Our target was a bacterial BRCT domain-containing protein, or possibly a single domain of it, with this sequence: MRKAYLLVHSETLGSRDQVKAVLNRLPEVLTWRYDLPHSFYILSEADAGTLARRIREESGNKGRFIVTEIASNKYGWLTPESWYLINQKRTKPKS

We started from a 63-residue minibinder: MDEKIEAIQSFLRSLVEAGKDADEVMELYDEMMAPIYQSDLTDSNYRMIFEFWKFLEREREEQ

Folding the sequences together gives this model.
Amino acid sequence: MRKAYLLVHSETLGSRDQVKAVLNRLPEVLTWRYDLPHSFYILSEADAGTLARRIREESGNKGRFIVTEIASNKYGWLTPESWYLINQKRTKPKS
Amino acid sequence: MDEKIEAIQSFLRSLVEAGKDADEVMELYDEMMAPIYQSDLTDSNYRMIFEFWKFLEREREEQ
Repeated sequence: MRKAYLLVHSETLGSRDQVKAVLNRLPEVLTWRYDLPHSFYILSEADAGTLARRIREESGNKGRFIVTEIASNKYGWLTPESWYLINQKRTKPKS
Repeated sequence: MDEKIEAIQSFLRSLVEAGKDADEVMELYDEMMAPIYQSDLTDSNYRMIFEFWKFLEREREEQ
């Protein structure tokens, strides 16, 4: 069951590029996207605790961040691709 | 839902045709579509949304 997560992090976890590299190494991360400076949208089948532990481990067991599943009670001003990922939990529409 | 999306896109297309900056139209699209994304949209709805976004991206590149 795919879930959409919001990751918000401090620089102590790493820069955007460093966190991007971490996410790319994690098999628990199906895909990710960003359009905000210190956050990522993440698709994963893992629960939040598992995902967070893996991120912290791969980041050198340090840094402050939160991973939270994006609830239906939400609102924002985002690009279509971000909304598609968050709402449909896919990167492309089915044919 | 298609009619709501089409109405927004038709309005924004008229702004592009009148010469409004494509970046500004793209921001307005995100704003006008914000309440739409709160609905339970289908893949068909998203295909309409993406096709118009691609149109706007092309307009931005041509400006």

The site lay toward the target's C-terminus. It ran from a loop carrying Y75 and W77, through a helix presenting P80, W83, Y84, N87 and Q88, into a tail containing R90, P93 and K94. The binder met this mix of rings and polar groups with its second and third helices.

Every structure and every effect on binding described here was predicted by computation, not measured. Each variant was made from, and compared with, the best design up to that point, which we'll call the template.

## Position 47

In complex with the target, the binder with R to V at position 47 was predicted to have about the same affinity, so the template stayed. On the third helix, the arginine had rested against target P93 and hydrogen-bonded to the backbone of target K94. Valine kept only the proline contact, suggesting that the hydrogen bond added little.

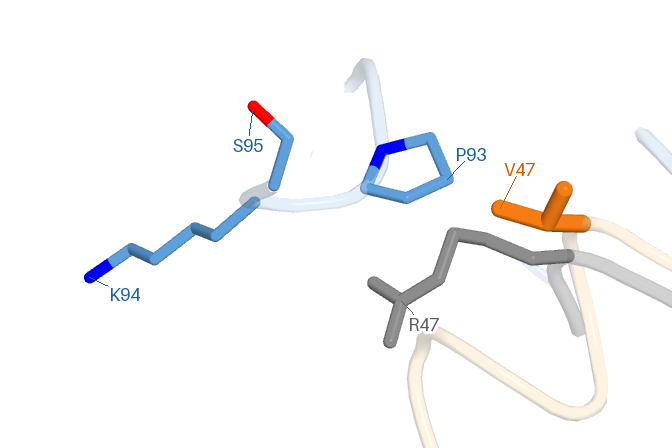
R to V at position 47, with the old side chain in gray, the new one in orange, and target P93, K94 and S95 in blue. These views use one predicted model apiece and draw its polar contacts as dashes; the discussion ignores those that don't recur across predictions.

## Position 37

For Y to V at position 37, binding was expected to be weaker than the template's. This second-helix tyrosine had leaned against target W83 and made a backbone hydrogen bond to target N87. With valine, the binder could not be placed reliably, perhaps because the short side chain could not replace the ring's broad surface.

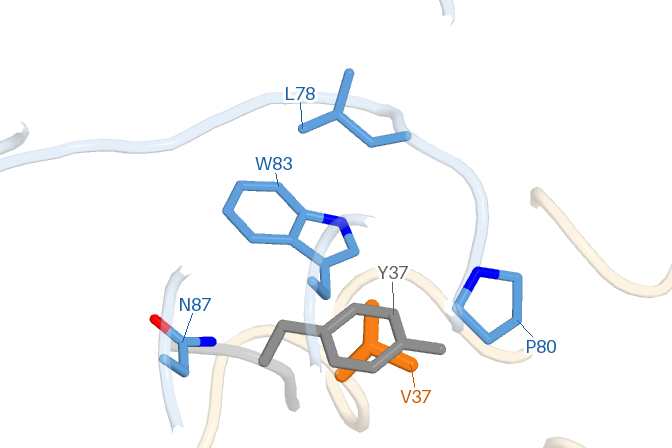
Y to V at position 37, near target P80, W83 and N87.

## Position 37 again

For Y to F at position 37, the model expected binding to hold, and the template was unchanged. Phenylalanine preserved the contacts with target W83 and N87 and also reached P80. Elsewhere, binder Y29 met target P80, binder Y46 met target W83, and binder E31 traded packing against target W77 for a hydrogen bond. The tyrosine's hydroxyl therefore seemed dispensable.

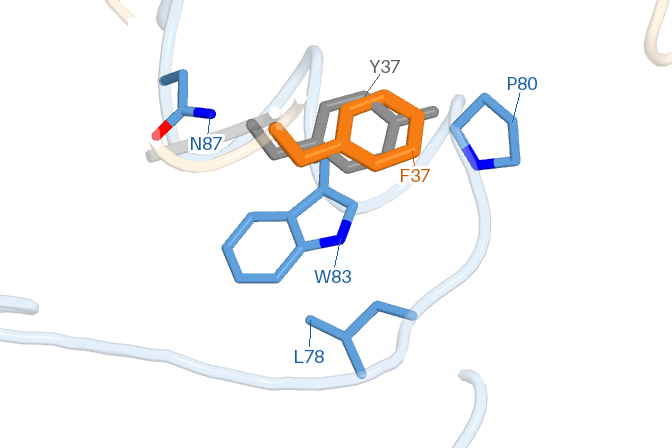
Y to F at position 37, near target P80, W83 and N87.

## Positions 31, 34 and 38

Together, E to P at position 31, A to G at position 34 and Q to D at position 38 were predicted to reduce affinity. Binder E31 had touched target W77, while binder A34 and Q38 had lain against target Y75. No dependable complex emerged. Proline and glycine both tend to destabilize helices, so the second helix may have suffered, although no mutation was isolated.

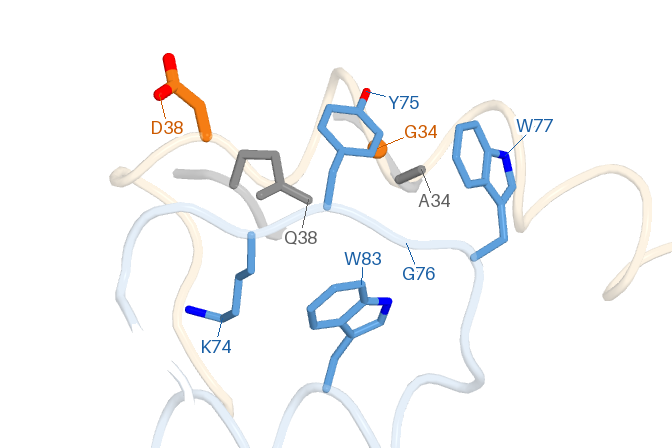
Q to D at position 38 and A to G at position 34, laid onto the template's pose near target K74, Y75 and W77.

## Leucine at position 37

With Y to L at position 37, expected binding was weaker than the template's. The tyrosine's contacts with target W83 and N87 gave way to an uncertain placement of the binder. Since phenylalanine had been tolerated, this position appeared to need a flat aromatic ring beyond simple hydrophobicity.

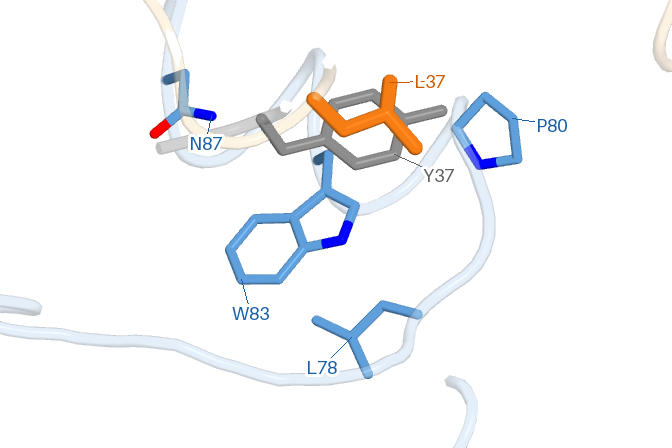
Y to L at position 37, beside target P80, W83 and N87.

## Position 41

For L to I at position 41, modelled binding held steady, and we kept leucine. From the loop between the binder's second and third helices, either side chain only grazed target Q88, which may be why branching mattered little. Binder Y46 picked up a contact with target W83 without evident benefit.

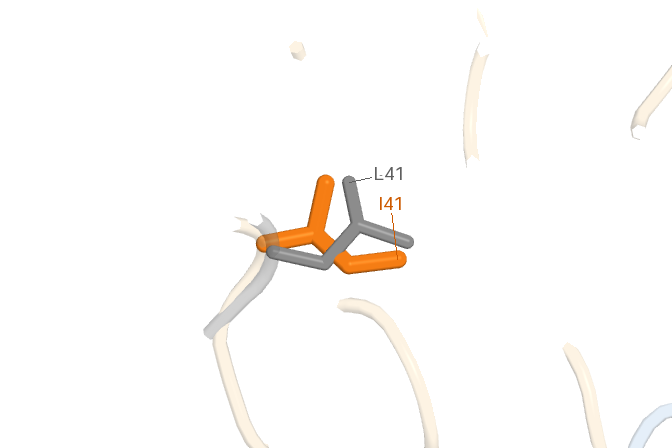
L to I at position 41, with no target residue close enough to be drawn.

## Position 50

The variant with F to M at position 50 was computed to be affinity-neutral, leaving the template as it was. From the third helix, phenylalanine had touched target P80, E81, Y84 and P93. Methionine retained all but P80, and binder Y46 again reached target W83. A long, flexible hydrophobic side chain could apparently fill much of the same space.

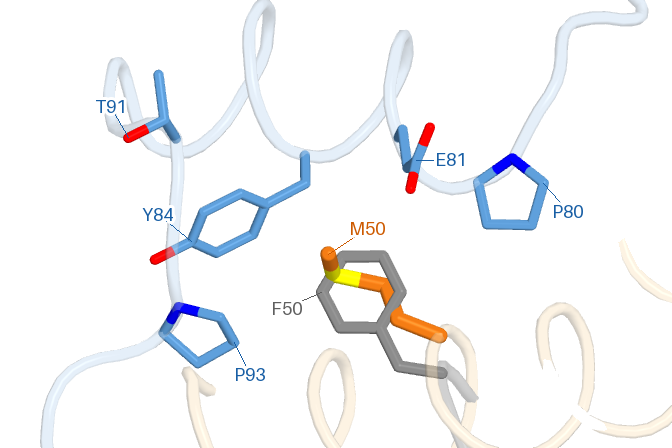
F to M at position 50, among target P80, E81, Y84 and P93.

## Positions 37, 41 and 43

For Y to W at position 37, L to Q at position 41 and D to R at position 43, the prediction was weaker binding than the template's. Binder D43, on the third helix, had formed a salt bridge with target R90 and hydrogen bonds with target Q88 and the K94 backbone. The variant had no convincing bound arrangement. Facing R90 with another positive charge was a plausible cause, but so was crowding target W83 with a larger ring, and the loop mutation could also have contributed.

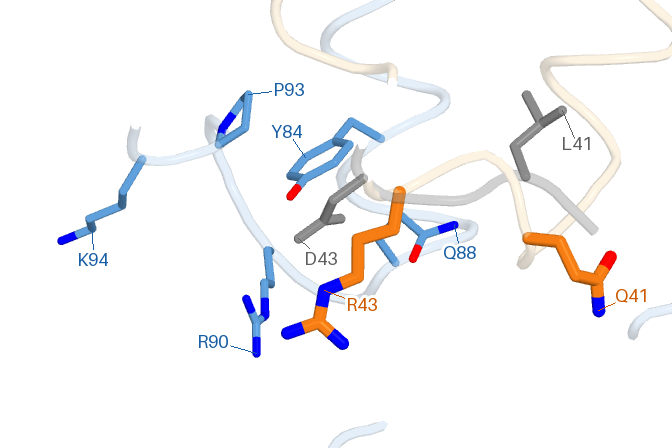
D to R at position 43 and L to Q at position 41, near target Q88, R90 and K94.

## Position 50 again

For F to S at position 50, the model expected binding to fall. Phenylalanine had spanned the target's helix and P93 in its tail, whereas with serine the binder's position became uncertain. Unlike methionine, serine was probably too small and polar to cover that surface.

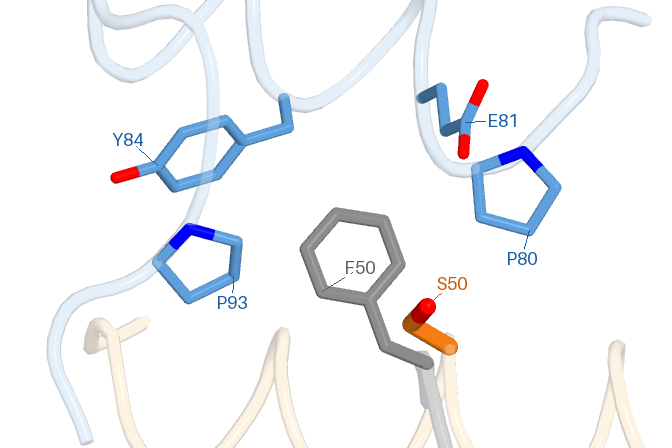
F to S at position 50, among target P80, E81, Y84 and P93.

## Positions 31, 46 and 47

Combining E to D at position 31, Y to Q at position 46 and R to K at position 47 reduced predicted affinity. Binder Y46, on the third helix, had nestled against target Y84 and Q88 and hydrogen-bonded to N87. No trustworthy complex was found. Losing that ring was the most drastic change chemically, though the shorter side chains facing target W77 and P93 may have shared the blame.

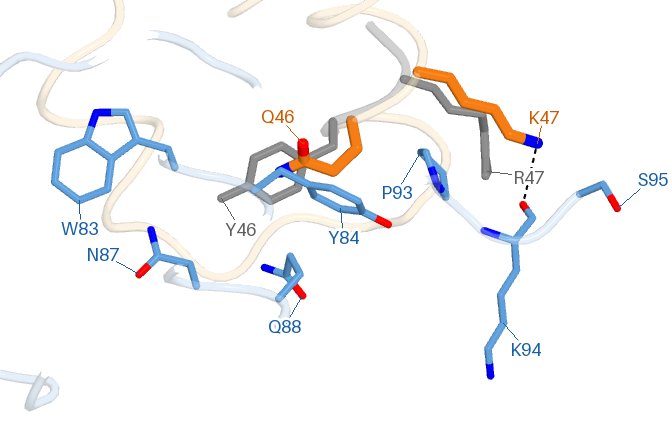
Y to Q at position 46 and R to K at position 47, near target Y84, N87, Q88 and P93.

## Position 30

For D to M at position 30, binding was expected to be stronger than the template's, and this variant became the new template. The aspartate, on the second helix, had only skimmed target W77 through P80. Methionine settled against target L78 and T79, and binder Q38 gained a hydrogen bond to the backbone of target K74. A longer, uncharged side chain presumably reached this loop without the cost of burying a charge.

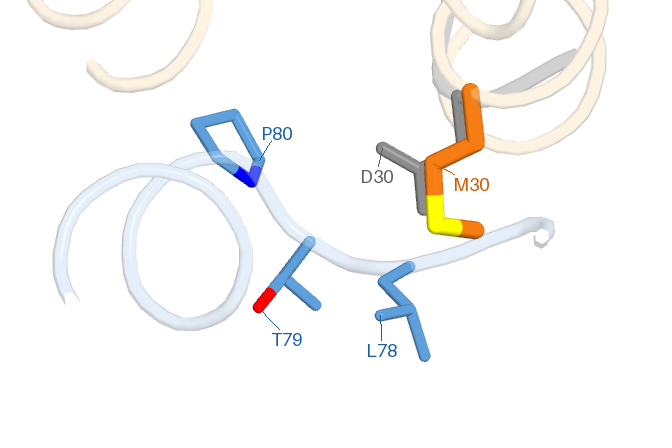
D to M at position 30, beside target L78, T79 and P80.

## Leucine at position 47

For R to L at position 47, the model expected binding to rise, so L47 joined M30 in the template. Leucine gave up the hydrogen bond to the target's K94 backbone, kept P93 and added S95. Valine, on the earlier template, had touched only P93, so leucine's extra reach may have made the difference.

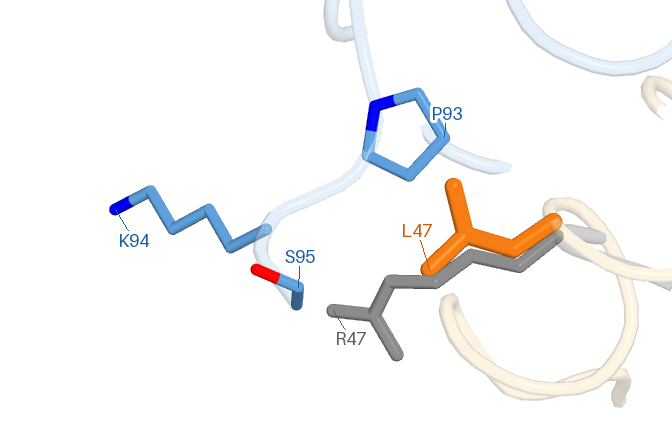
R to L at position 47, beside target P93, K94 and S95.

## Lysine at position 37

The variant with Y to K at position 37 was predicted to lose a great deal of affinity. Where tyrosine had engaged target W83 and N87, lysine left no well-defined complex. A flexible, charged side chain seemed a poor substitute, again consistent with a preference for an aromatic ring.

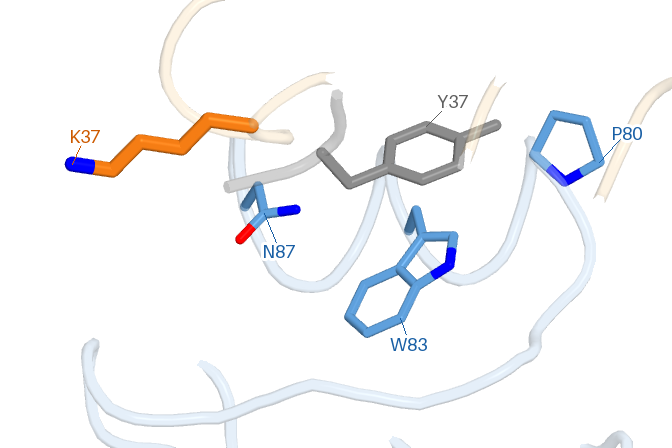
Y to K at position 37, near target P80, W83 and N87.

## Positions 31, 41 and 46

With E to N at position 31, L to N at position 41 and Y to V at position 46, expected binding was far weaker than the template's. The binder could not be positioned with confidence. Valine could hardly reproduce tyrosine's packing against target Y84 or its hydrogen bond to N87, but the mutations near target W77 and Q88 prevented us from blaming it alone.

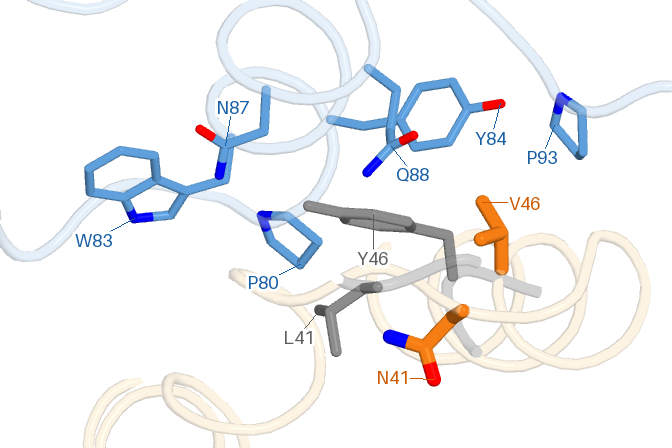
Y to V at position 46 and L to N at position 41, near target Y84, N87 and Q88.

## Positions 34, 35 and 38

For A to R at position 34, P to S at position 35 and Q to N at position 38, modelled binding fell sharply. On the second helix, R34 kept alanine's contact with target Y75, hydrogen-bonded to it and reached target W77. Binder S35, like the proline, only brushed target Y75. Binder N38 still touched that tyrosine but lost the hydrogen bond to the target's K74 backbone. Binder M30 and E31 also gained interactions with target W77, so the contacts did not explain so large a drop.

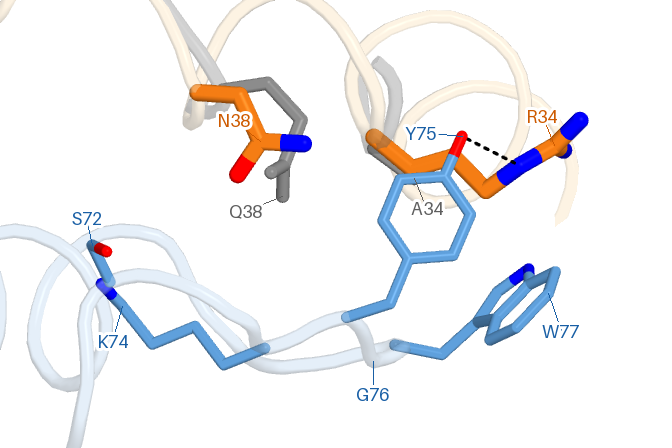
A to R at position 34 and Q to N at position 38, near target K74, Y75 and W77.

## Position 24

The mutation E to R at position 24 was predicted to be affinity-neutral and was not carried forward. Neither side chain at this second-helix position made lasting contact with the target, which probably explained why reversing the charge was tolerated.

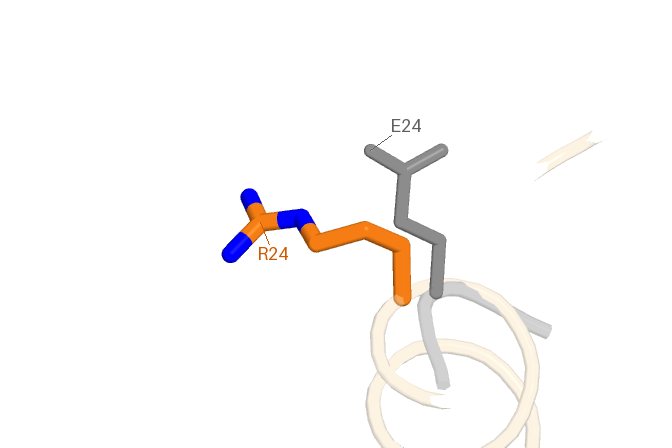
E to R at position 24, with no target residue near enough to be drawn.

## Position 46

For Y to L at position 46, binding was expected to be far weaker than the template's. The tyrosine had engaged target Y84, N87 and Q88, and with leucine no reliable pose remained. Here the position was changed alone, suggesting that its ring, its hydrogen bonding or both were central to the interface.

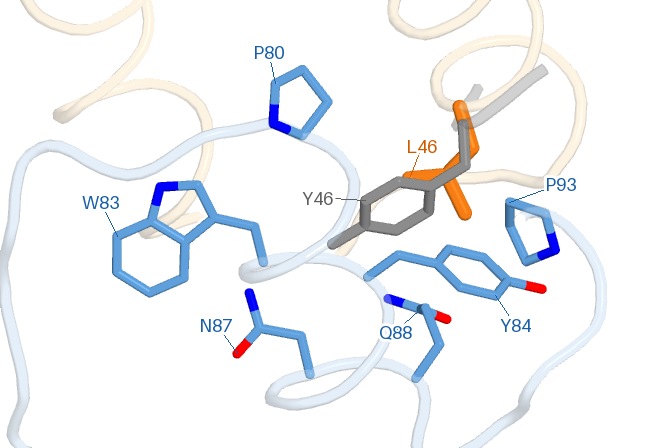
Y to L at position 46, among target W83, Y84, N87 and Q88.

## Positions 6, 21 and 49

For E to N at position 6, D to N at position 21 and I to T at position 49, the model expected binding to rise, and all three entered the template. Position 6, in the first helix, and position 21, in a loop, had no persistent target contact before or after. On the third helix, threonine touched target P80 as isoleucine had.

Elsewhere, binder M30 reached target W77, binder Y37 reached target P80, and binder L41 made a backbone hydrogen bond to target Q88, while binder Q38 lost its bond to target K74. The binder may have settled differently, but no single mutation could take the credit.

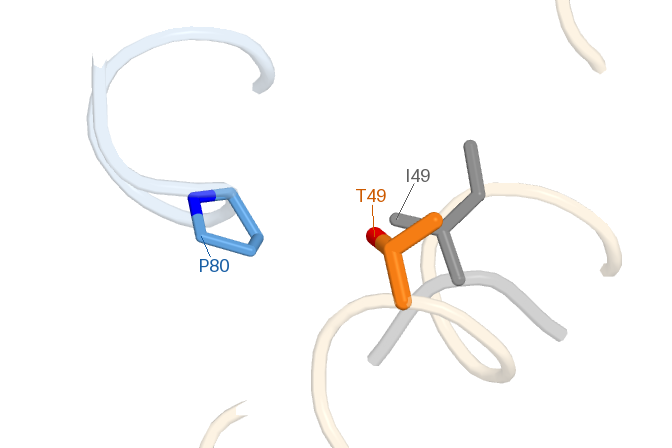
I to T at position 49, beside target P80.

## The design and its interface

That variant was the best overall, with far stronger predicted binding than the starting design. It carried N6, N21, M30, L47 and T49, and its interface was modelled with confidence.

Its sequence was: MDEKINAIQSFLRSLVEAGKNADEVMELYMEMMAPIYQSDLTDSNYLMTFEFWKFLEREREEQ

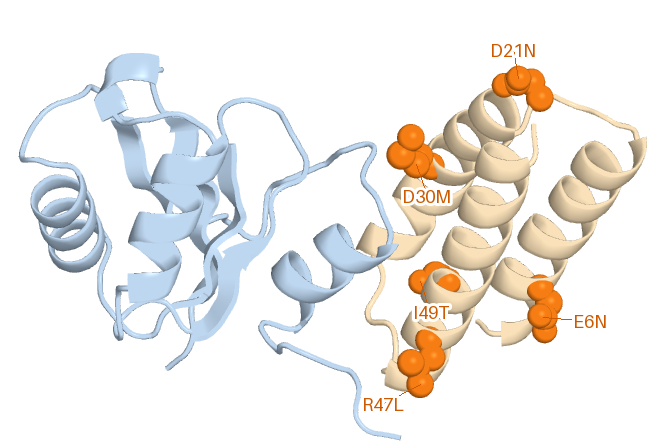
The whole final complex, with the target in pale blue, the binder in pale orange and the side chains that differ from the start as orange spheres.

So what did this target want from a binder? The predictions favored large side chains against its helix: tyrosine or phenylalanine at binder position 37, tyrosine at 46, and phenylalanine or methionine at 50. On either side, they favored hydrophobic reach, with methionine at 30 against target W77 and L78, and leucine at 47 against target P93. The best design also kept binder D43 paired with target R90, and binder W53 against target T79 and P80, although D43 was never changed alone and W53 was never changed at all.

The predictions argued against valine, leucine or lysine at binder position 37, giving up the tyrosine at 46, and serine at 50. They also went against the combined mutations facing target Y75 and W77, even when those added contacts.